User: The target is a DUF4327 domain-containing protein from Nostocales: MIQQVIHPMVKLQRNVQSLVESNIIKPNDRIWKIALLYGDEWQHWKQELLDFGFSTQDPIGDLLAVEKWDDD

The starting nanobody, numbered sequentially along its chain, is: QVQLQESGGGLVQPGGSLRLSCTASESSSKIVLMGWYRQISGKERELVARIVPQLPRIDYSDSVKGRFTITRDNTKNTVYLQMNSLKRGDTAVYYCNAIALSPEGVKSIWGQGTQVTVSS

The two are predicted to dock like this:
């Protein structure tokens, strides 16, 4: 039984895209707005985002533009 | 699963007031936005008011600013729409809307609507 596993950062990208389409946030908003919306659940992605080289001051559009995260 | 329960509609004279309420039933999803839309007969559904508490942000349509007030009771996942100085043009079906956010996804949930009629 092989289940398809979606990379956690790809899940974040999809969720953030939905928030943009709903006009809750905009691509030129900063990533810290996403952290505020998730609250305690932000810990799910926080470390991997920082390890990839993002800061919470970076635009959401830059997050959405990443094509490949990690092949581990 | 999130469900919305709306109340408070009815018939009122011009210049009168009504208070709508909407409660989200599920607590396991994080509700990040609640608000109200309305559909005036023959027109598309339009924003009335919405609140994003965590940012924070409240949005009103221009047609209701100064007359309507949205508030939220976090202890019950409930929003209220206080509608003052009602006009005949406010006659519509009012729909509660909520956006639920989790690590697994984003969901938009709609109420069944409540009729507000402003008639002399």
């Amino acid at each position: 039984m092989i289940q398809q596993v979606i990379h956690p950062m790809v899940k974040l990208q999809r969720n953030v895209q939905s928030l943009v389409e709903s006009n809750i946030i905009k691509p030129n908003d900063r990533i810290w707005k996403i952290a505020l919306l998730y609250g305690d659940e932000w810990q799910h992605w926080k470390q991997e985002l920082l390890d990839f080289g993002f800061s919470t001051q970076d635009p959401i559009g830059d997050l959405l533009a990443v094509e490949k995260w990690d092949d581990d | 699963q999130v469900q919305l329960q709306e109340s408070g509609g009815g018939l009122v004279q011009p210049g009168g007031s009504l208070r709508l309420s909407c409660t989200a039933s599920e607590s396991s999803s994080k509700i990040v936005l609640m608000g109200w839309y309305r559909q005036i007969s023959g027109k598309e559904r339009e924003l009335v008011a919405r609140i994003v508490p965590q940012l924070p942000r409240i949005d009103y349509s221009d047609s209701v600013k100064g007359r309507f007030t949205i508030t939220r009771d976090n202890t019950k996942n409930t929003v209220y729409l206080q509608m003052n100085s009602l006009k005949r043009g406010d006659t519509a079906v009012y729909y509660c809307n909520a956006i639920a956010l989790s690590p697994e996804g984003v969901k938009s949930i709609w109420g069944q609507g409540t009729q507000v009629t402003v008639s002399s």

Advisor: Every structure and outcome here is a prediction, with no binding measurements behind it.

User: The first variant combines Leu101Gln and Pro103Ala in the binder's CDR3. Leu101 rests against target Leu19, Leu37 and Tyr38, while Pro103 meets target Glu41 and Trp45 and makes a backbone hydrogen bond to Asn15. Is predicted binding up, down or flat?

Advisor: Far down, so the starting design remains the reference, the best so far. No reliable pose emerges. Polar glutamine probably suits that hydrophobic patch poorly, though either mutation could be responsible.

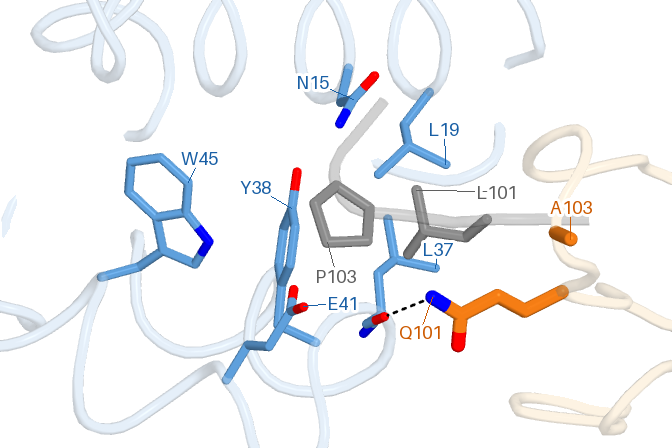
Leu101Gln and Pro103Ala, with old side chains gray, new ones orange, and target Asn15, Leu19, Leu37, Tyr38, Glu41 and Trp45 blue. Each close-up shows one of several predicted models, with close polar atoms joined by dashes; some don't hold up in repeat predictions, and the text doesn't count them.

User: CDR3's Val106 lies against target Asn15, Ser18 and Leu19. What is the predicted impact of Val106Trp on binding strength?

Advisor: Predicted strength decreases, and valine stays. The variant cannot be placed with confidence, but tryptophan may be too bulky to lie against this helix.

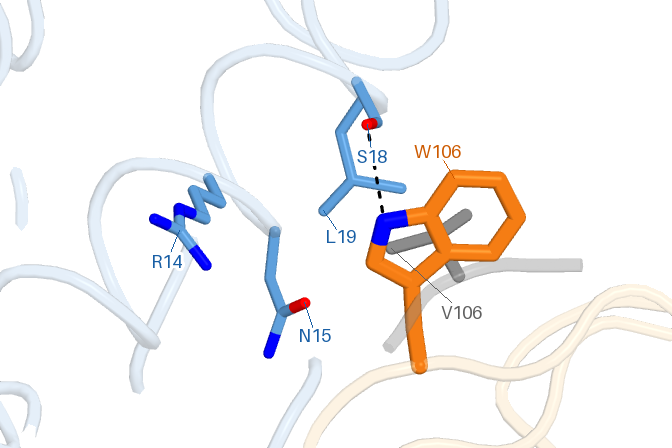
Val106Trp beside target Arg14, Asn15, Ser18 and Leu19.

User: Val32 in CDR1 touches target Leu37. Is Val32Leu expected to make the binder stickier?

Advisor: No, it is predicted to be less sticky and is dropped. Its contacts are uncertain. Both residues are hydrophobic, so leucine's extra length or different branching is the likelier problem.

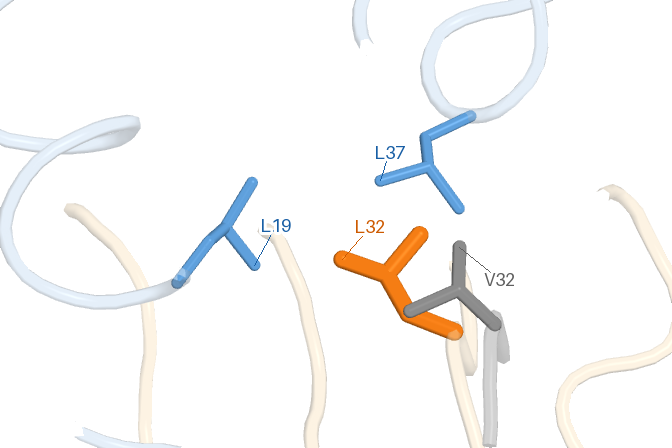
Val32Leu with target Leu19 and Leu37.

User: Ile99 in CDR3 leans on target Ile24. How does Ile99Arg fare against the reference?

Advisor: It fares worse in the predictions and is set aside. There is no dependable structure, but a long, charged side chain seems a poor partner for the target's nonpolar isoleucine.

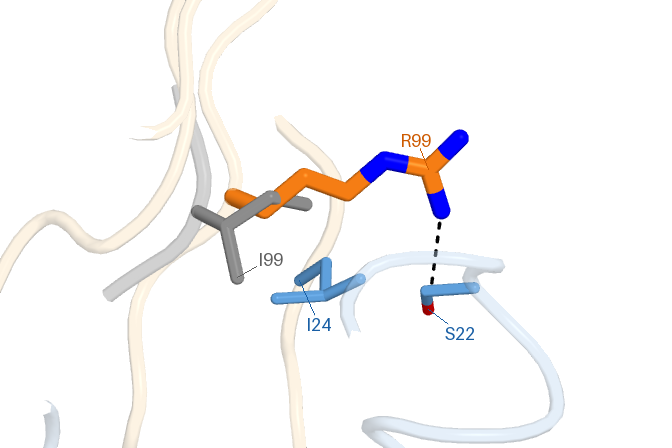
Ile99Arg near target Ser22 and Ile24.

User: Leu101Phe replaces the binder leucine that meets target Leu19, Leu37 and Tyr38. Is it worth pursuing?

Advisor: No, it is predicted to bind worse, and its placement is unresolved. Phenylalanine keeps the hydrophobic character, which suggests that this patch also selects for size and shape.

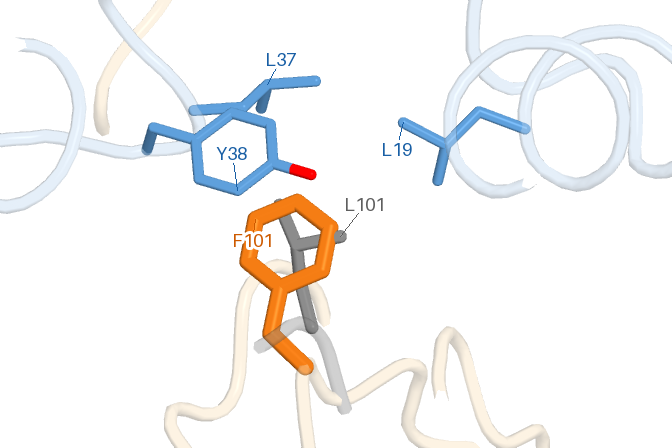
Leu101Phe among target Leu19, Leu37 and Tyr38.

User: CDR2's Leu55 contacts target Lys33 and Leu37, and CDR3's Gly105 grazes target Asn15. After Leu55Pro with Gly105Pro, is predicted binding up, down or flat?

Advisor: Sharply down, so neither is kept. No trustworthy pose is available. Proline restricts the backbone and removes its amide hydrogen, so either loop might be distorted, and losing the leucine's contacts could add to the cost.

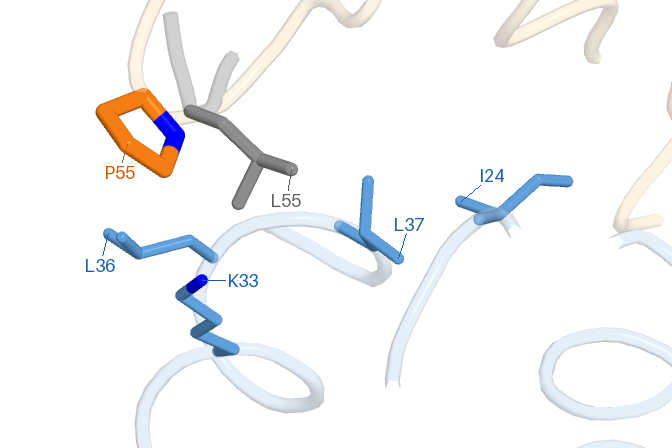
Leu55Pro with target Ile24, Lys33, Leu36 and Leu37.

User: Binder Ile99 touches target Ile24, and binder Leu101 meets target Leu19, Leu37 and Tyr38. What impact does Ile99Leu plus Leu101Val have?

Advisor: Computed binding strength decreases, and the reference stands. The new contacts are unknown. The shorter valine may fall short of its patch, but its effect cannot be separated from the altered branching at 99.

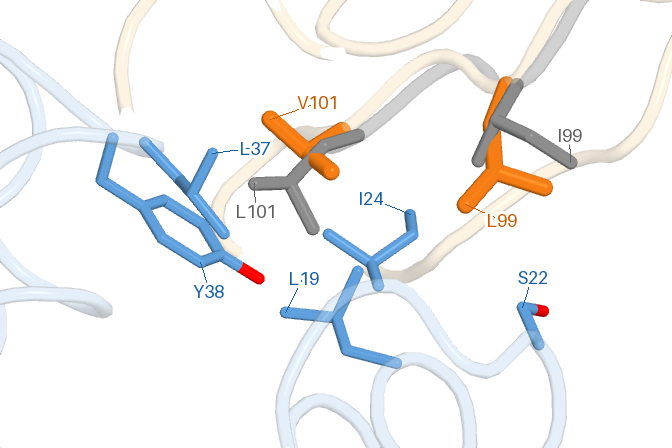
Leu101Val and Ile99Leu with target Leu19, Ser22, Ile24, Leu37 and Tyr38.

User: In CDR2, Gln54 brushes target Leu36 and Leu37, while Leu55 sits against target Lys33 and Leu37. Do Gln54Met and Leu55Met together make the binder stickier?

Advisor: No, the pair is modelled as less sticky and is discarded. Its pose is uncertain. Flexible methionines may cost more to hold in place, although neither mutation can be blamed individually.

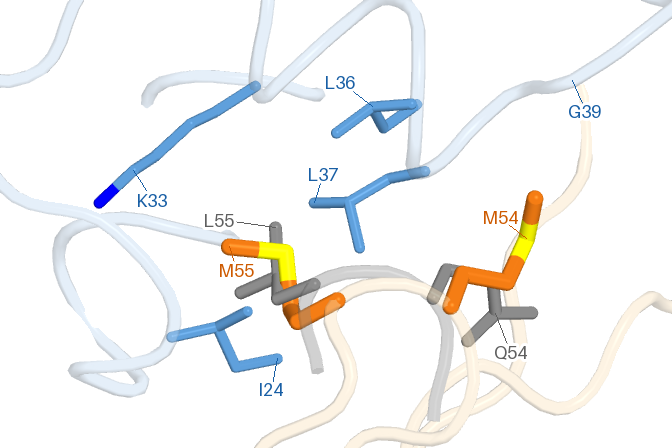
Leu55Met and Gln54Met laid onto the reference pose, with target Ile24, Lys33, Leu36, Leu37 and Gly39.

User: Leu55Tyr alone changes that same binder contact with target Lys33 and Leu37. How does it fare?

Advisor: It is predicted to fare worse, so leucine stays. No clear binding arrangement emerges. Together with the proline and methionine variants, this hints that leucine's branched, nonpolar shape suits the site.

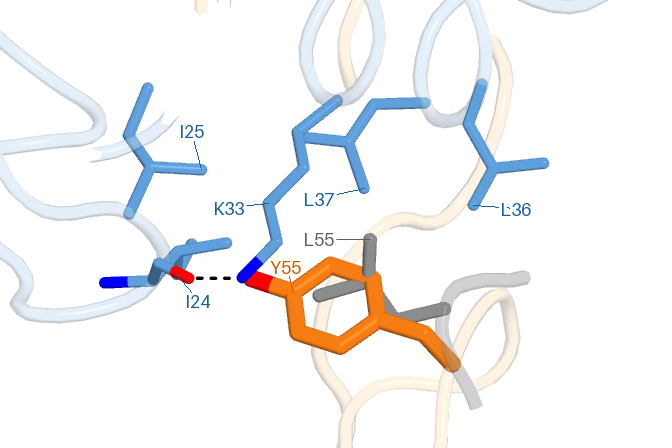
Leu55Tyr near target Ile24, Ile25, Lys33, Leu36 and Leu37.

User: CDR2's Arg57 hydrogen-bonds to the backbone of target Asn23 and Ile24, and binder Leu101 covers target Leu19, Leu37 and Tyr38. Is Arg57Ser with Leu101Gln worth pursuing?

Advisor: No, predicted binding is far worse, with no reliable placement. Serine is probably too short to keep arginine's bonds. Both variants containing Leu101Gln do very poorly, casting suspicion on it, but neither isolates it.

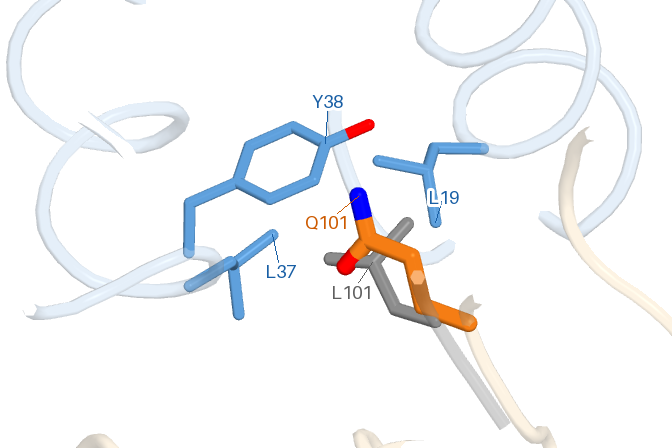
Leu101Gln laid onto the reference pose, with target Leu19, Leu37 and Tyr38.

User: Ile99Val shortens the binder side chain resting on target Ile24. Is predicted binding up, down or flat?

Advisor: Up, and this variant becomes the reference. Val99 still contacts Ile24. Valine keeps isoleucine's nonpolar character and branching near the backbone, so it may fit more comfortably with one carbon fewer. The contacts alone do not explain the gain.

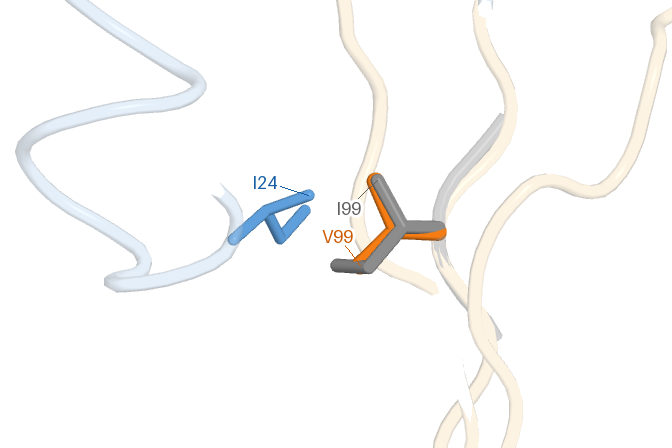
Ile99Val beside target Ile24.

User: CDR3's Glu104 forms a salt bridge with target Lys11. What is the impact of Glu104Tyr?

Advisor: Predicted binding strength decreases, so glutamate stays. Tyr104 only skims target Asn15, and the salt bridge is gone. The neutral ring apparently offers too little here to replace the charge pairing.

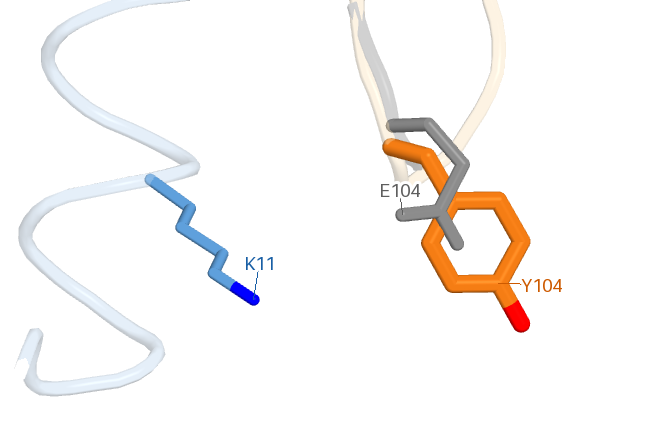
Glu104Tyr with target Lys11.

User: Binder Pro103 touches target Glu41 and Trp45 and has a backbone hydrogen bond to Asn15. Does Pro103Arg make the binder stickier?

Advisor: No, it is predicted to be about equally sticky and is not adopted. Arg103 keeps those contacts and adds packing and a hydrogen bond with target His44. The cost of ordering and partly desolvating arginine may cancel that benefit.

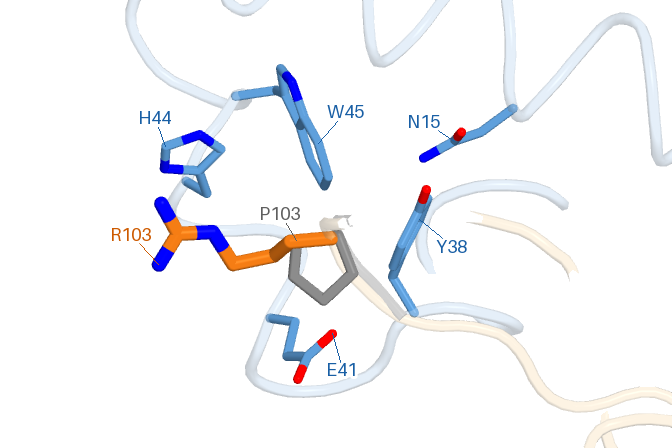
Pro103Arg with target Asn15, Tyr38, Glu41, His44 and Trp45.

User: Leu33 in CDR1 lies against target Ile24. How does Leu33Phe fare compared with the reference?

Advisor: It fares worse in the predictions and is left behind. Its contacts cannot be read reliably. A rigid ring might crowd the space around target Ile24, which binder Val99 also occupies.

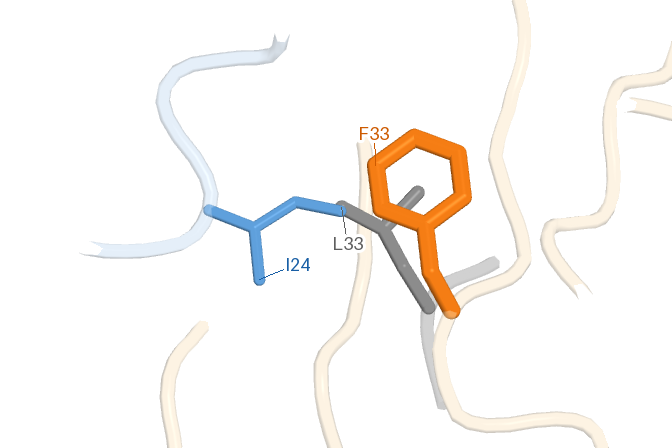
Leu33Phe beside target Ile24.

User: In CDR3, Gly105 lightly touches target Asn15, and Ser108 has no lasting target contact. Is Gly105Ser with Ser108Asn worth pursuing?

Advisor: Yes, it is predicted to bind better, and both join Val99 in the reference. Ser105 still only grazes Asn15, and Asn108 brushes target Ser22. Elsewhere, binder Val52 loses its packing against target Ile24, as does binder Leu101 against target Leu19. These contacts do not explain the improvement. A steadier loop is possible, but neither mutation can take the credit alone.

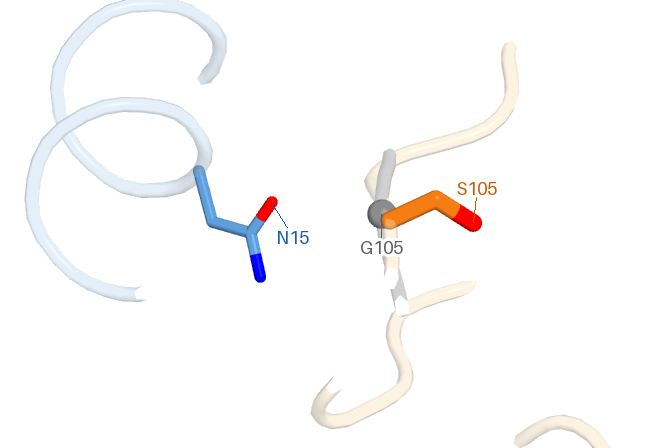
Gly105Ser near target Asn15.

User: Binder Leu101 now rests on target Leu37 and Tyr38. With Leu101Phe in this reference, is predicted binding up, down or flat?

Advisor: Far down, and leucine is retained. Again there is no credible pose. Phenylalanine loses in both backgrounds, strengthening the inference that its broad ring fits this patch poorly.

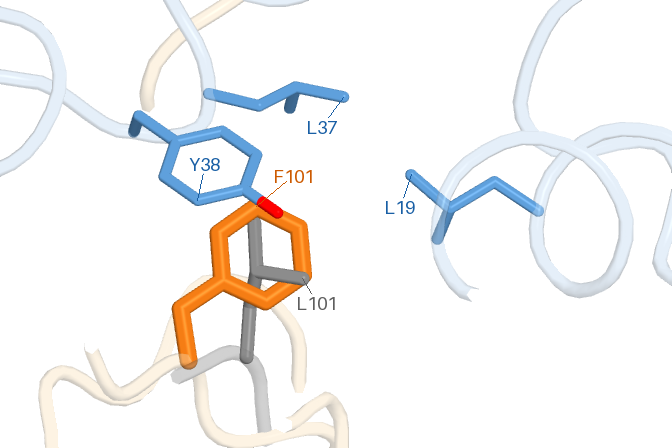
Leu101Phe with target Leu19, Leu37 and Tyr38.

User: Binder Pro103 currently contacts target Glu41, His44 and Trp45, with its backbone hydrogen bond to Asn15. What is the impact of Pro103Leu?

Advisor: Predicted binding strength increases, and Leu103 enters the reference. It keeps all those interactions and also reaches target Tyr38, while binder Val52 regains its contact with target Ile24. Leucine probably covers this largely aromatic surface more fully than proline, without arginine's need to bury a charge.

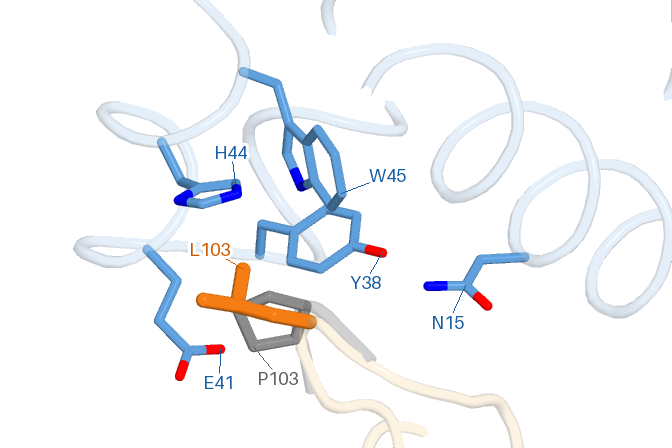
Pro103Leu among target Asn15, Tyr38, Glu41, His44 and Trp45.

User: Binder Glu104 lies against target Lys11 and forms a salt bridge with it, while CDR3's Lys107 makes no consistent contact. Do Glu104Tyr and Lys107Leu together make the binder stickier?

Advisor: No, predicted stickiness is about equal, so the reference holds. Tyr104 sits against target Lys11 and Trp45 and hydrogen-bonds to His44, while Leu107 finds no steady partner. Binder Ser105 gains a backbone hydrogen bond to target Asn15, but binder Leu103 loses target Tyr38. The new contacts may offset the lost salt bridge. The contrast with Glu104Tyr alone could reflect either the changed loop or Lys107Leu.

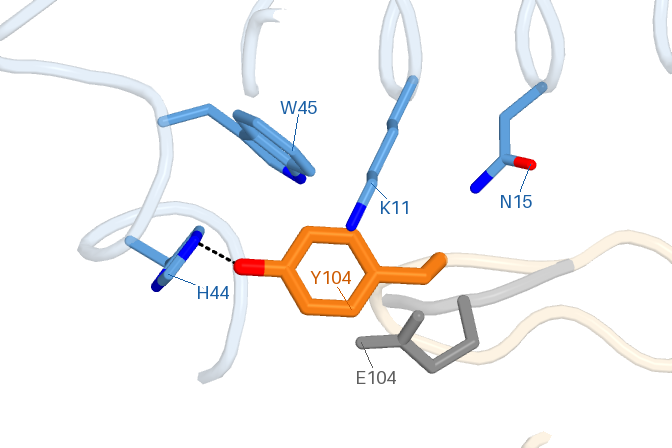
Glu104Tyr with target Lys11, Asn15, His44 and Trp45.

User: Which design is best overall?

Advisor: The one carrying Ile99Val, Pro103Leu, Gly105Ser and Ser108Asn, predicted to be far better than the start: QVQLQESGGGLVQPGGSLRLSCTASESSSKIVLMGWYRQISGKERELVARIVPQLPRIDYSDSVKGRFTITRDNTKNTVYLQMNSLKRGDTAVYYCNAVALSLESVKNIWGQGTQVTVSS

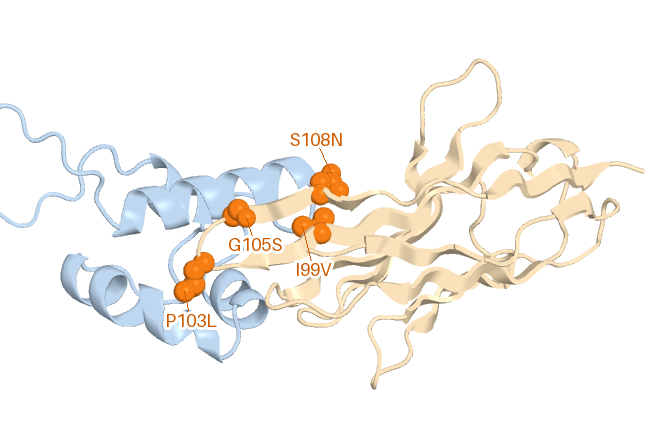
The final complex, with the target pale blue, the binder pale orange and the side chains that differ from the start as orange spheres.

User: What does this target want from a binder?

Advisor: The predictions favor modestly sized aliphatic side chains on its hydrophobic patches. Binder Leu33, Val52 and Val99 gather around target Ile24. Binder Val32, Leu55 and Leu101, joined by Gln54, cover target Leu37. Binder Leu103 spans target Tyr38, Glu41, His44 and Trp45, and binder Val106 lies along target Asn15, Ser18 and Leu19.

The favored design also keeps its polar anchors. Binder Lys30, Arg50 and Arg57 hydrogen-bond to the target backbone, Ser102 and Leu103 make backbone hydrogen bonds to target Asn15, and Glu104 pairs with target Lys11. Binder Ser105 and Asn108 are favored as a pair, for unclear reasons.

The predictions argue against aromatic rings at binder positions 33, 55, 101 and 106, leucine at 32 and arginine at 99. Glutamine at 101 and prolines at 55 and 105 are suspect, though only from combined mutations. Overall, they favor a close fit over extra bulk, with position 103 offering room for a longer hydrophobic side chain.